Designing a minibinder against ribosomal silencing factor RsfS

The target is ribosomal silencing factor RsfS from Chloroflexota.

Target sequence: MNQDTPTAAIARRIVEILEEHKGEDILFLDVSEQVDFTDYFIIVSATSDRMIQALADAVQDKIRDEFKLHSKLQGVSGGGWTLIDLGDIVVHIFSPERREFYDLESLWKEAKTLLRIQ

Starting binder, the first reference: MSEEKLRELAKKAKRYGSPYYIPISDRERVVIYRNSEGLHLVYERGSEDGEEERVVLAIEEVLEIANLSSEEIFEFLSKHMSRLEKEVRRRLGQ

This is the structural model for those sequences.
Amino acid sequence: MNQDTPTAAIARRIVEILEEHKGEDILFLDVSEQVDFTDYFIIVSATSDRMIQALADAVQDKIRDEFKLHSKLQGVSGGGWTLIDLGDIVVHIFSPERREFYDLESLWKEAKTLLRIQ
Amino acid sequence: MSEEKLRELAKKAKRYGSPYYIPISDRERVVIYRNSEGLHLVYERGSEDGEEERVVLAIEEVLEIANLSSEEIFEFLSKHMSRLEKEVRRRLGQ
């Protein structure tokens, strides 16, 4: 299926960046029919706080450079969870324990899964 | 917490989606989420050493969290935030 919107292209690029930087268990969801505040969730696991920060930095820097989009990071230092707010795309970077705790995936069972990379 | 601050937090929560998380400071957040046991309000606090403290307040309220308005989030916070603050103080010694 053709996902050719500018937002979809950016979201696909984020998934590539996360994979290139050793993000694990990447889930790419179209939530545009379920919520009105964003179009896509991208959920990824990282095995350490240093890796969480590295993934977040890579996404922010490359998306700013390639698309001129600025983003805000939200999260707690050492908390095992960081969010990148790109407006129409929200990226959640979790430690595996935190991902299991919040279980975001179960809340969005009705959303369309565009891609899953284990 | 003042009404003005709670309204600001509700707008942030609406913007950051679901589960709704509410940044308080660089080291603190509150999260609204739902699971099979009900709705939860969670306080999290990190430290520079990577330790995290978490206080969970389980709420028997049914709330459709996928698309809450800012006003609905404000009303929820107004109703439950003082209970969370009290539990945080009890558990974390504040």

Every complex described here is a computer model, and every outcome is a prediction rather than a measurement.

Problem: What does A66M, in a binder loop, do to the starting design?

Solution: The modelled interaction gets weaker. The small methyl group of A66 rests against the target's W108, and methionine may be too long for that spot. The candidate cannot be placed reliably on the target, so crowding is only an inference.

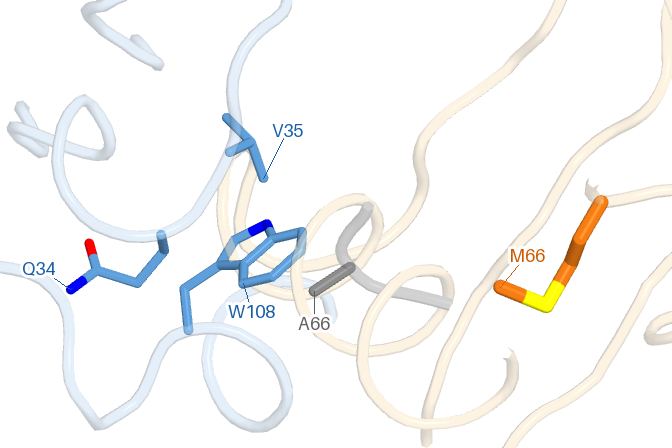
A66M laid onto the reference pose, with the old side chain in gray, the new one in orange and target residues Q34, V35 and W108 in blue. In every panel, a dashed line is a polar contact in that particular model; some don't hold up in repeat predictions, and the text doesn't count them.

Problem: How does the binder fare with Y21T in strand 2, G50E in a loop and R54L in strand 5?

Solution: It is expected to be a weaker binder. In the reference, Y21 lies against target Q74 and W81, G50 grazes target G78, and R54 pairs with target E97 while touching F101. The candidate gives up an aromatic ring and a salt-bridging charge, but has no dependable pose to show what matters.

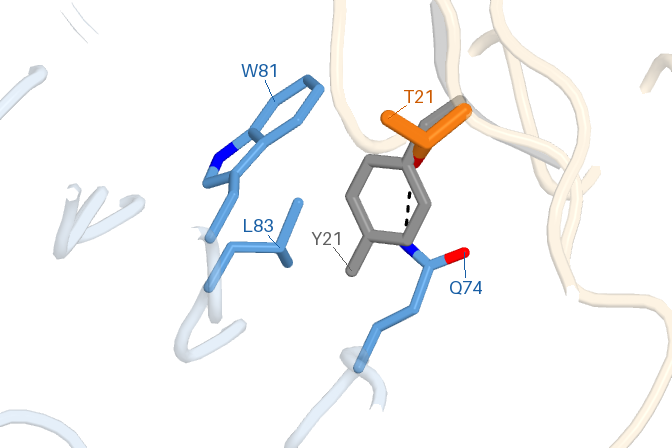
Y21T beside target residues Q74, W81 and L83.

Problem: What follows from K14I and R15N in strand 1, together with R27I in a loop?

Solution: The modelled interaction gets much weaker, and the binder's placement becomes uncertain. Binder K14 and R15 form salt bridges with target D36 and D85, respectively, while R27 only brushes target V76. Stripping positive charge from beside an acidic patch is a plausible cause, though no substitution is tested alone.

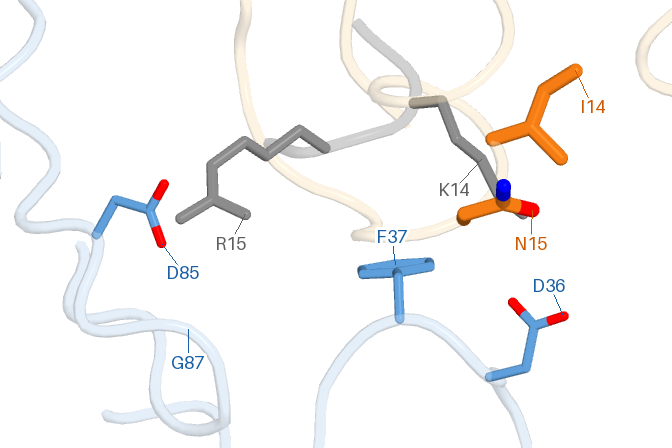
R15N and K14I laid onto the reference pose, near target D36, F37, D85 and G87.

Problem: What about R15Y, R29L and E44W, in strands 1, 3 and 4?

Solution: This candidate is expected to be a far weaker binder. The reference pairs R15 with target D85 and rests R29 on target V76 and W81, while its E44 forms a salt bridge with target R98 and a hydrogen bond to Y102. Uncharged replacements cannot keep those salt bridges, which may help explain why no convincing pose emerges.

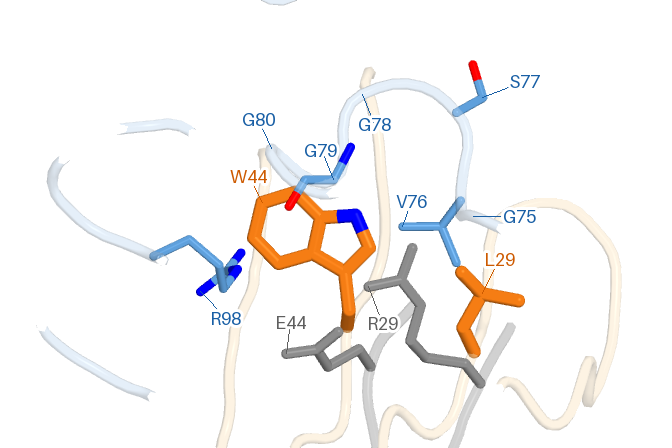
E44W and R29L laid onto the reference pose, with target G75 through G80 and R98.

Problem: Does V42S, in strand 4, change the prediction?

Solution: Yes, the modelled interaction gets weaker. Binder V42 hardly reaches target Y102 and the candidate has no trustworthy pose, so contacts explain little. Valine suits a beta strand better than serine does, and may help support the binder's sheet.

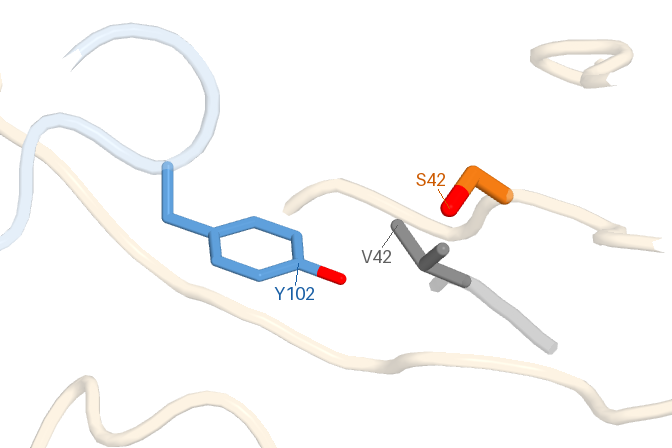
V42S beside target Y102.

Problem: What happens with R15Y, Y21W and V31Y, across strands 1 to 3?

Solution: A much weaker binder is expected. In the reference, Y21 and V31 both meet target W81, and R15 pairs with target D85. Larger rings could overcrowd the surface around W81, but the candidate's pose is unresolved and the effects cannot be separated.

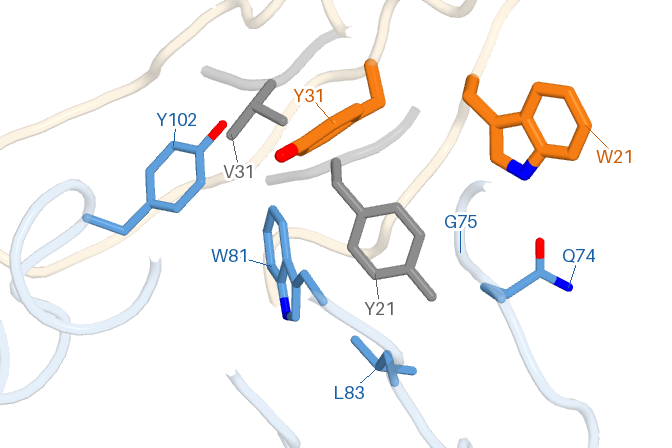
Y21W and V31Y laid onto the reference pose, with target Q74, G75, W81, L83 and Y102.

Problem: How does P19L in strand 2 combine with R29K and Y33I in strand 3?

Solution: The modelled interaction stays about the same. Binder position 19 moves from target L104 to W81. Binder K29 keeps target W81 but loses V76, and I33 keeps target Y102 but loses F101, which the binder's N35 and V42 now reach. Gains and losses appear to balance, and the starting design remains the reference.

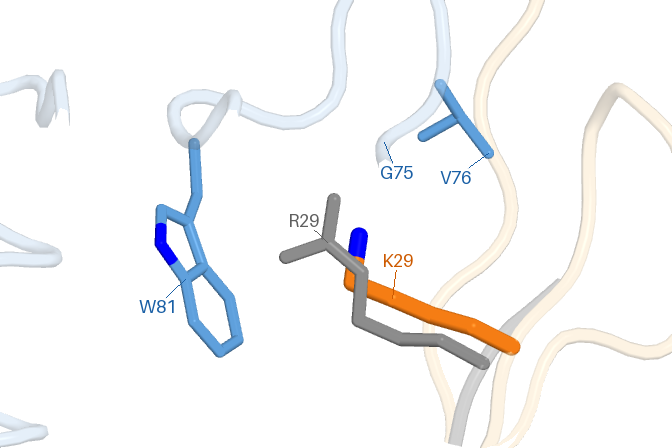
R29K beside target G75, V76 and W81.

Problem: What is the effect of the loop substitution R27N?

Solution: The candidate is expected to be a weaker binder. R27 makes only glancing contact with target V76, and the asparagine version cannot be positioned with confidence. The contacts do not account for this result.

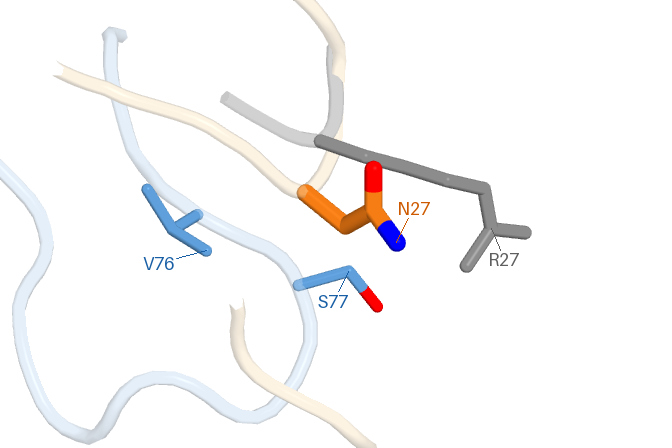
R27N beside target V76 and S77.

Problem: What does P19L, in strand 2, do on its own?

Solution: The modelled interaction gets stronger. Where proline touches target L104, leucine settles against W81, and the pose shifts. Binder R15 trades its salt bridge with target D85 for contact with F37, binder Y16 reaches target V90, and binder Y33 gains a hydrogen bond to the backbone of target Y102 while losing its packing against F101.

Leucine offers a hydrophobic partner for the tryptophan ring and is generally more comfortable in a strand than proline, and either could help. The result also suggests that R29K and Y33I together cancel its benefit in the earlier combination. P19L is carried forward in the new reference.

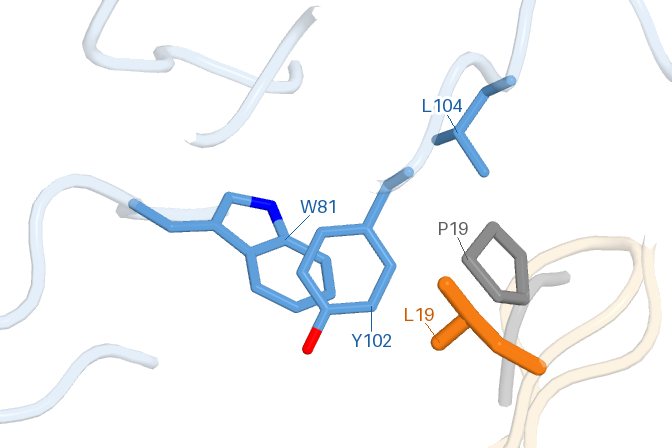
P19L among target W81, Y102 and L104.

Problem: How does the design respond to Y16F, in strand 1?

Solution: It is expected to be a weaker binder. Y16 hydrogen-bonds to target D85 while lying against Q74, L83 and V90. Phenylalanine finds plenty of company in target F37, F41, L83, V90 and H92, but lacks the hydroxyl for that bond. Contacts with target V76, G78 and Y102 also fall away elsewhere, suggesting that the hydroxyl helps hold the whole binder in register.

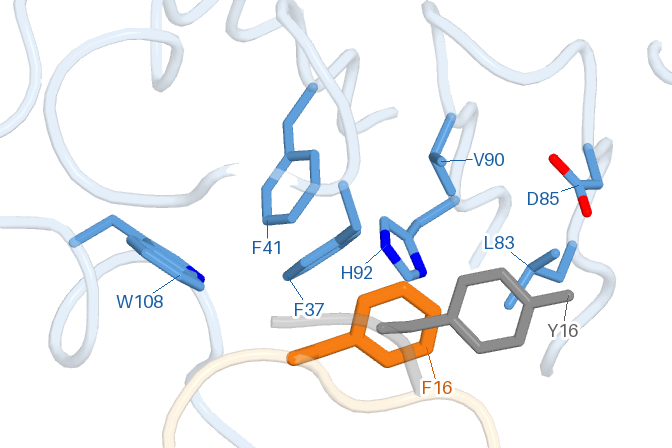
Y16F with target F37, F41, L83, D85, V90, H92 and W108.

Problem: What comes of the loop substitutions R27D and E52A, along with R29H in strand 3?

Solution: This candidate is expected to be a stronger binder. Where R27 only skims the target, D27 rests on target V76 and hydrogen-bonds to both the side chain and backbone of S77. Binder H29 lies against target G75 and V76, replacing an arginine that sits near the like-charged target R98. Binder A52 gives up a salt bridge with R98, but escapes the negative charge of target E97 and forms a backbone hydrogen bond with G78.

A closer fit to this target loop and less charge repulsion probably both contribute, though no single substitution can take the credit. All three join P19L in the reference.

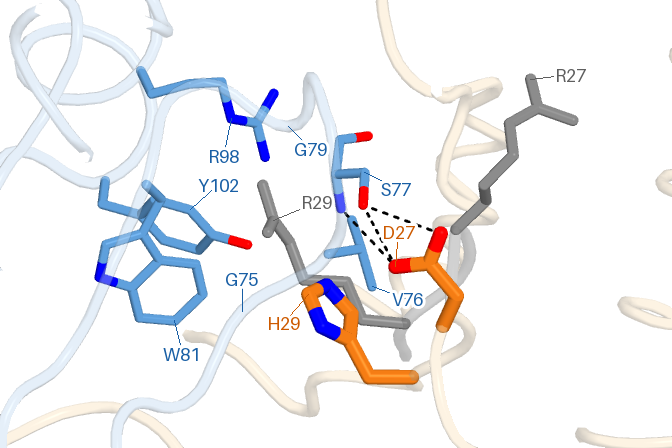
R29H and R27D with target G75, V76, S77, G79, W81, R98 and Y102.

Problem: Does R15K, in strand 1, make a difference?

Solution: The modelled interaction is essentially unchanged. Arginine lies against target F37, whereas lysine scarcely reaches it, and binder R54 swaps its salt bridge with target E97 for a hydrogen bond to the G79 backbone. Close contact with F37 seems dispensable here, and the reference keeps R15.

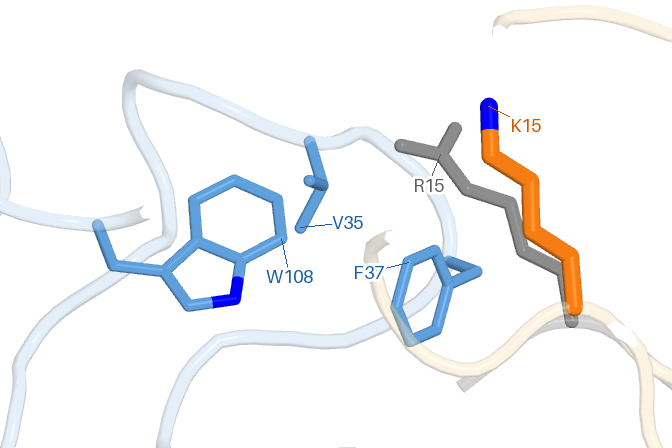
R15K near target V35, F37 and W108.

Problem: Where does Y33V, in strand 3, leave the design?

Solution: The modelled interaction gets stronger. Valine loses the tyrosine's hydrogen bonds to the backbone of target F101 and Y102 but still nestles against both residues, and binder H40 now reaches F101 too. A compact, strand-friendly side chain may let the sheet sit better against this helix. The similar Y33I appears only in a combination with no net gain, so the benefit may depend on exact size or context. Y33V enters the reference.

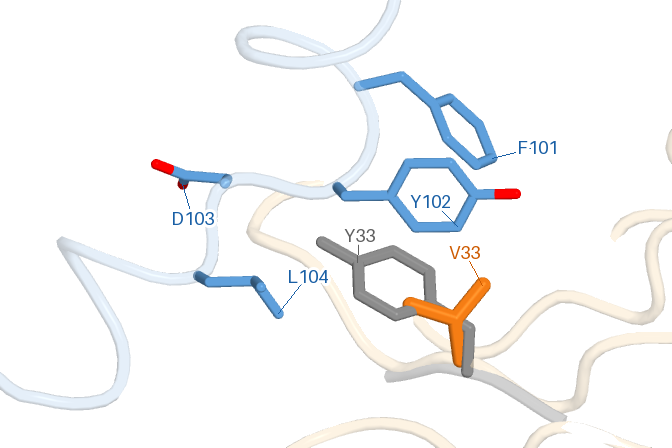
Y33V beside target F101, Y102, D103 and L104.

Problem: What does Y21W, in strand 2, do by itself?

Solution: A weaker binder is expected. Y21 touches target Q74 and W81 and hydrogen-bonds to the backbone of G75, while tryptophan retains only the Q74 contact. The site appears to suit tyrosine's particular pairing of a modest ring with a hydroxyl at its tip.

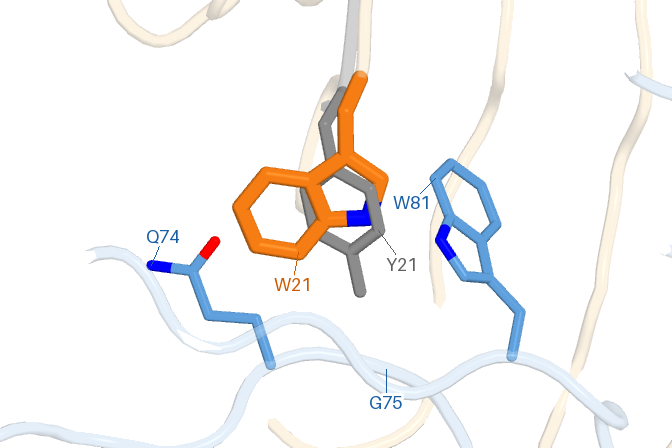
Y21W beside target Q74, G75 and W81.

Problem: How does G46D, in a binder loop, turn out?

Solution: The modelled interaction gets weaker. Glycine barely meets the target, whereas aspartate touches target S77 and hydrogen-bonds to its backbone. However, binder D27 loses its hold on target V76 and S77. The new side chain seems to displace a more useful set of contacts.

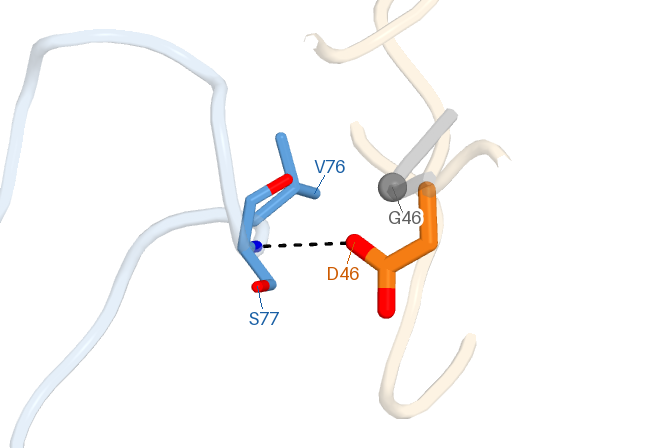
G46D beside target V76 and S77.

Problem: What is the result of E28D in strand 3 with the loop substitutions S36T and A52L?

Solution: The candidate is expected to be a weaker binder. Binder positions 28 and 36 stay at the fringe of the interface. L52 leans on target G78 and G79 but loses alanine's backbone hydrogen bond to G78, and binder D27 again lets go of target V76 and S77. Leucine's bulk is a possible cause, although it is not tested separately.

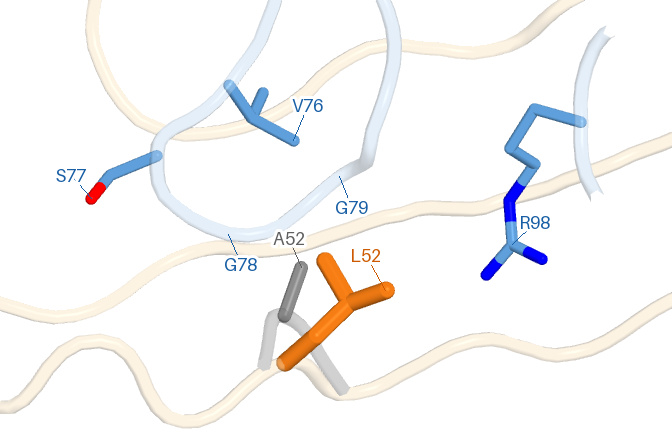
A52L with target V76, S77, G78, G79 and R98.

Problem: What happens with the loop substitution G46L?

Solution: The modelled interaction gets weaker. Like glycine, leucine only grazes target V76 and S77, yet binder D27 loses its contacts with both. A new contact between binder R54 and target F101 does not compensate. Since acidic and hydrophobic replacements share this effect, position 46 probably needs glycine's small size or backbone flexibility.

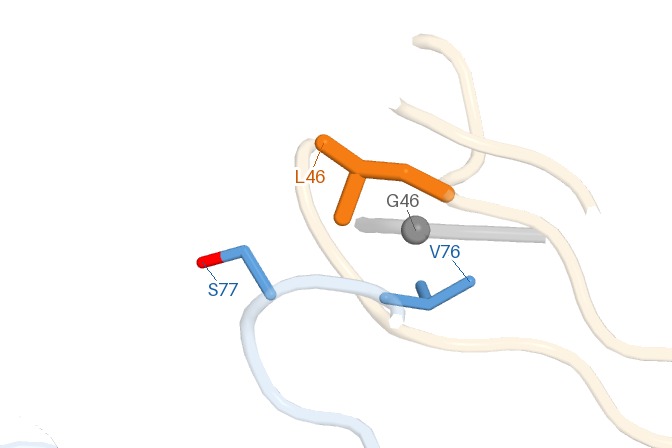
G46L beside target V76 and S77.

The best design overall carries P19L, R27D, R29H, Y33V and E52A, and is expected to be a far stronger binder than the starting design, with a confidently modelled interface.

Its sequence: MSEEKLRELAKKAKRYGSLYYIPISDDEHVVIVRNSEGLHLVYERGSEDGEAERVVLAIEEVLEIANLSSEEIFEFLSKHMSRLEKEVRRRLGQ

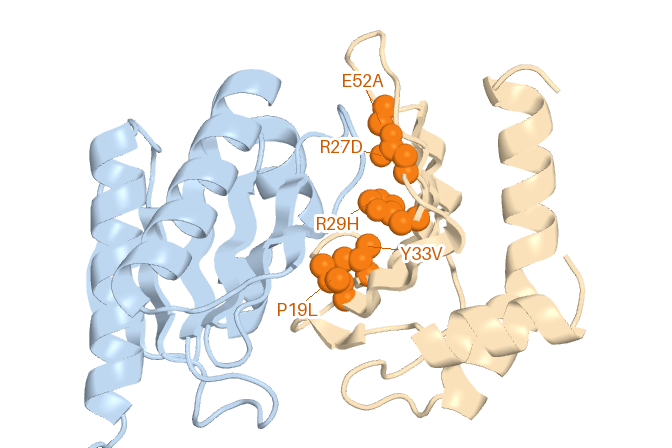
The whole final complex, with the target in pale blue, the binder in pale orange and the side chains that differ from the start as orange spheres.

Against this target, the predictions favor a sheet that covers the aromatic residues W81, F101 and Y102 with moderately sized side chains, supplied by the binder's L19, V31, V33, H40, V42 and V56. They favor tyrosine at binder positions 16 and 21, where ring packing comes with hydrogen bonds: Y16 to target Q74 and D85, and Y21 to the backbone of target G75. Complementary charges accompany this core, with binder K14 facing target D85 and binder E44 facing target R98.

Along the target loop from G75 to G78, the predictions favor a close approach by compact residues. On the binder, that means the combination of a hydrogen-bonding D27, H29 in place of arginine and a small A52, with glycine kept at 46 and the S47 backbone bonding to target S77. They disfavor adding bulk beside that loop, replacing either tyrosine, putting serine at binder position 42, and exchanging several charged interface residues for uncharged ones at once.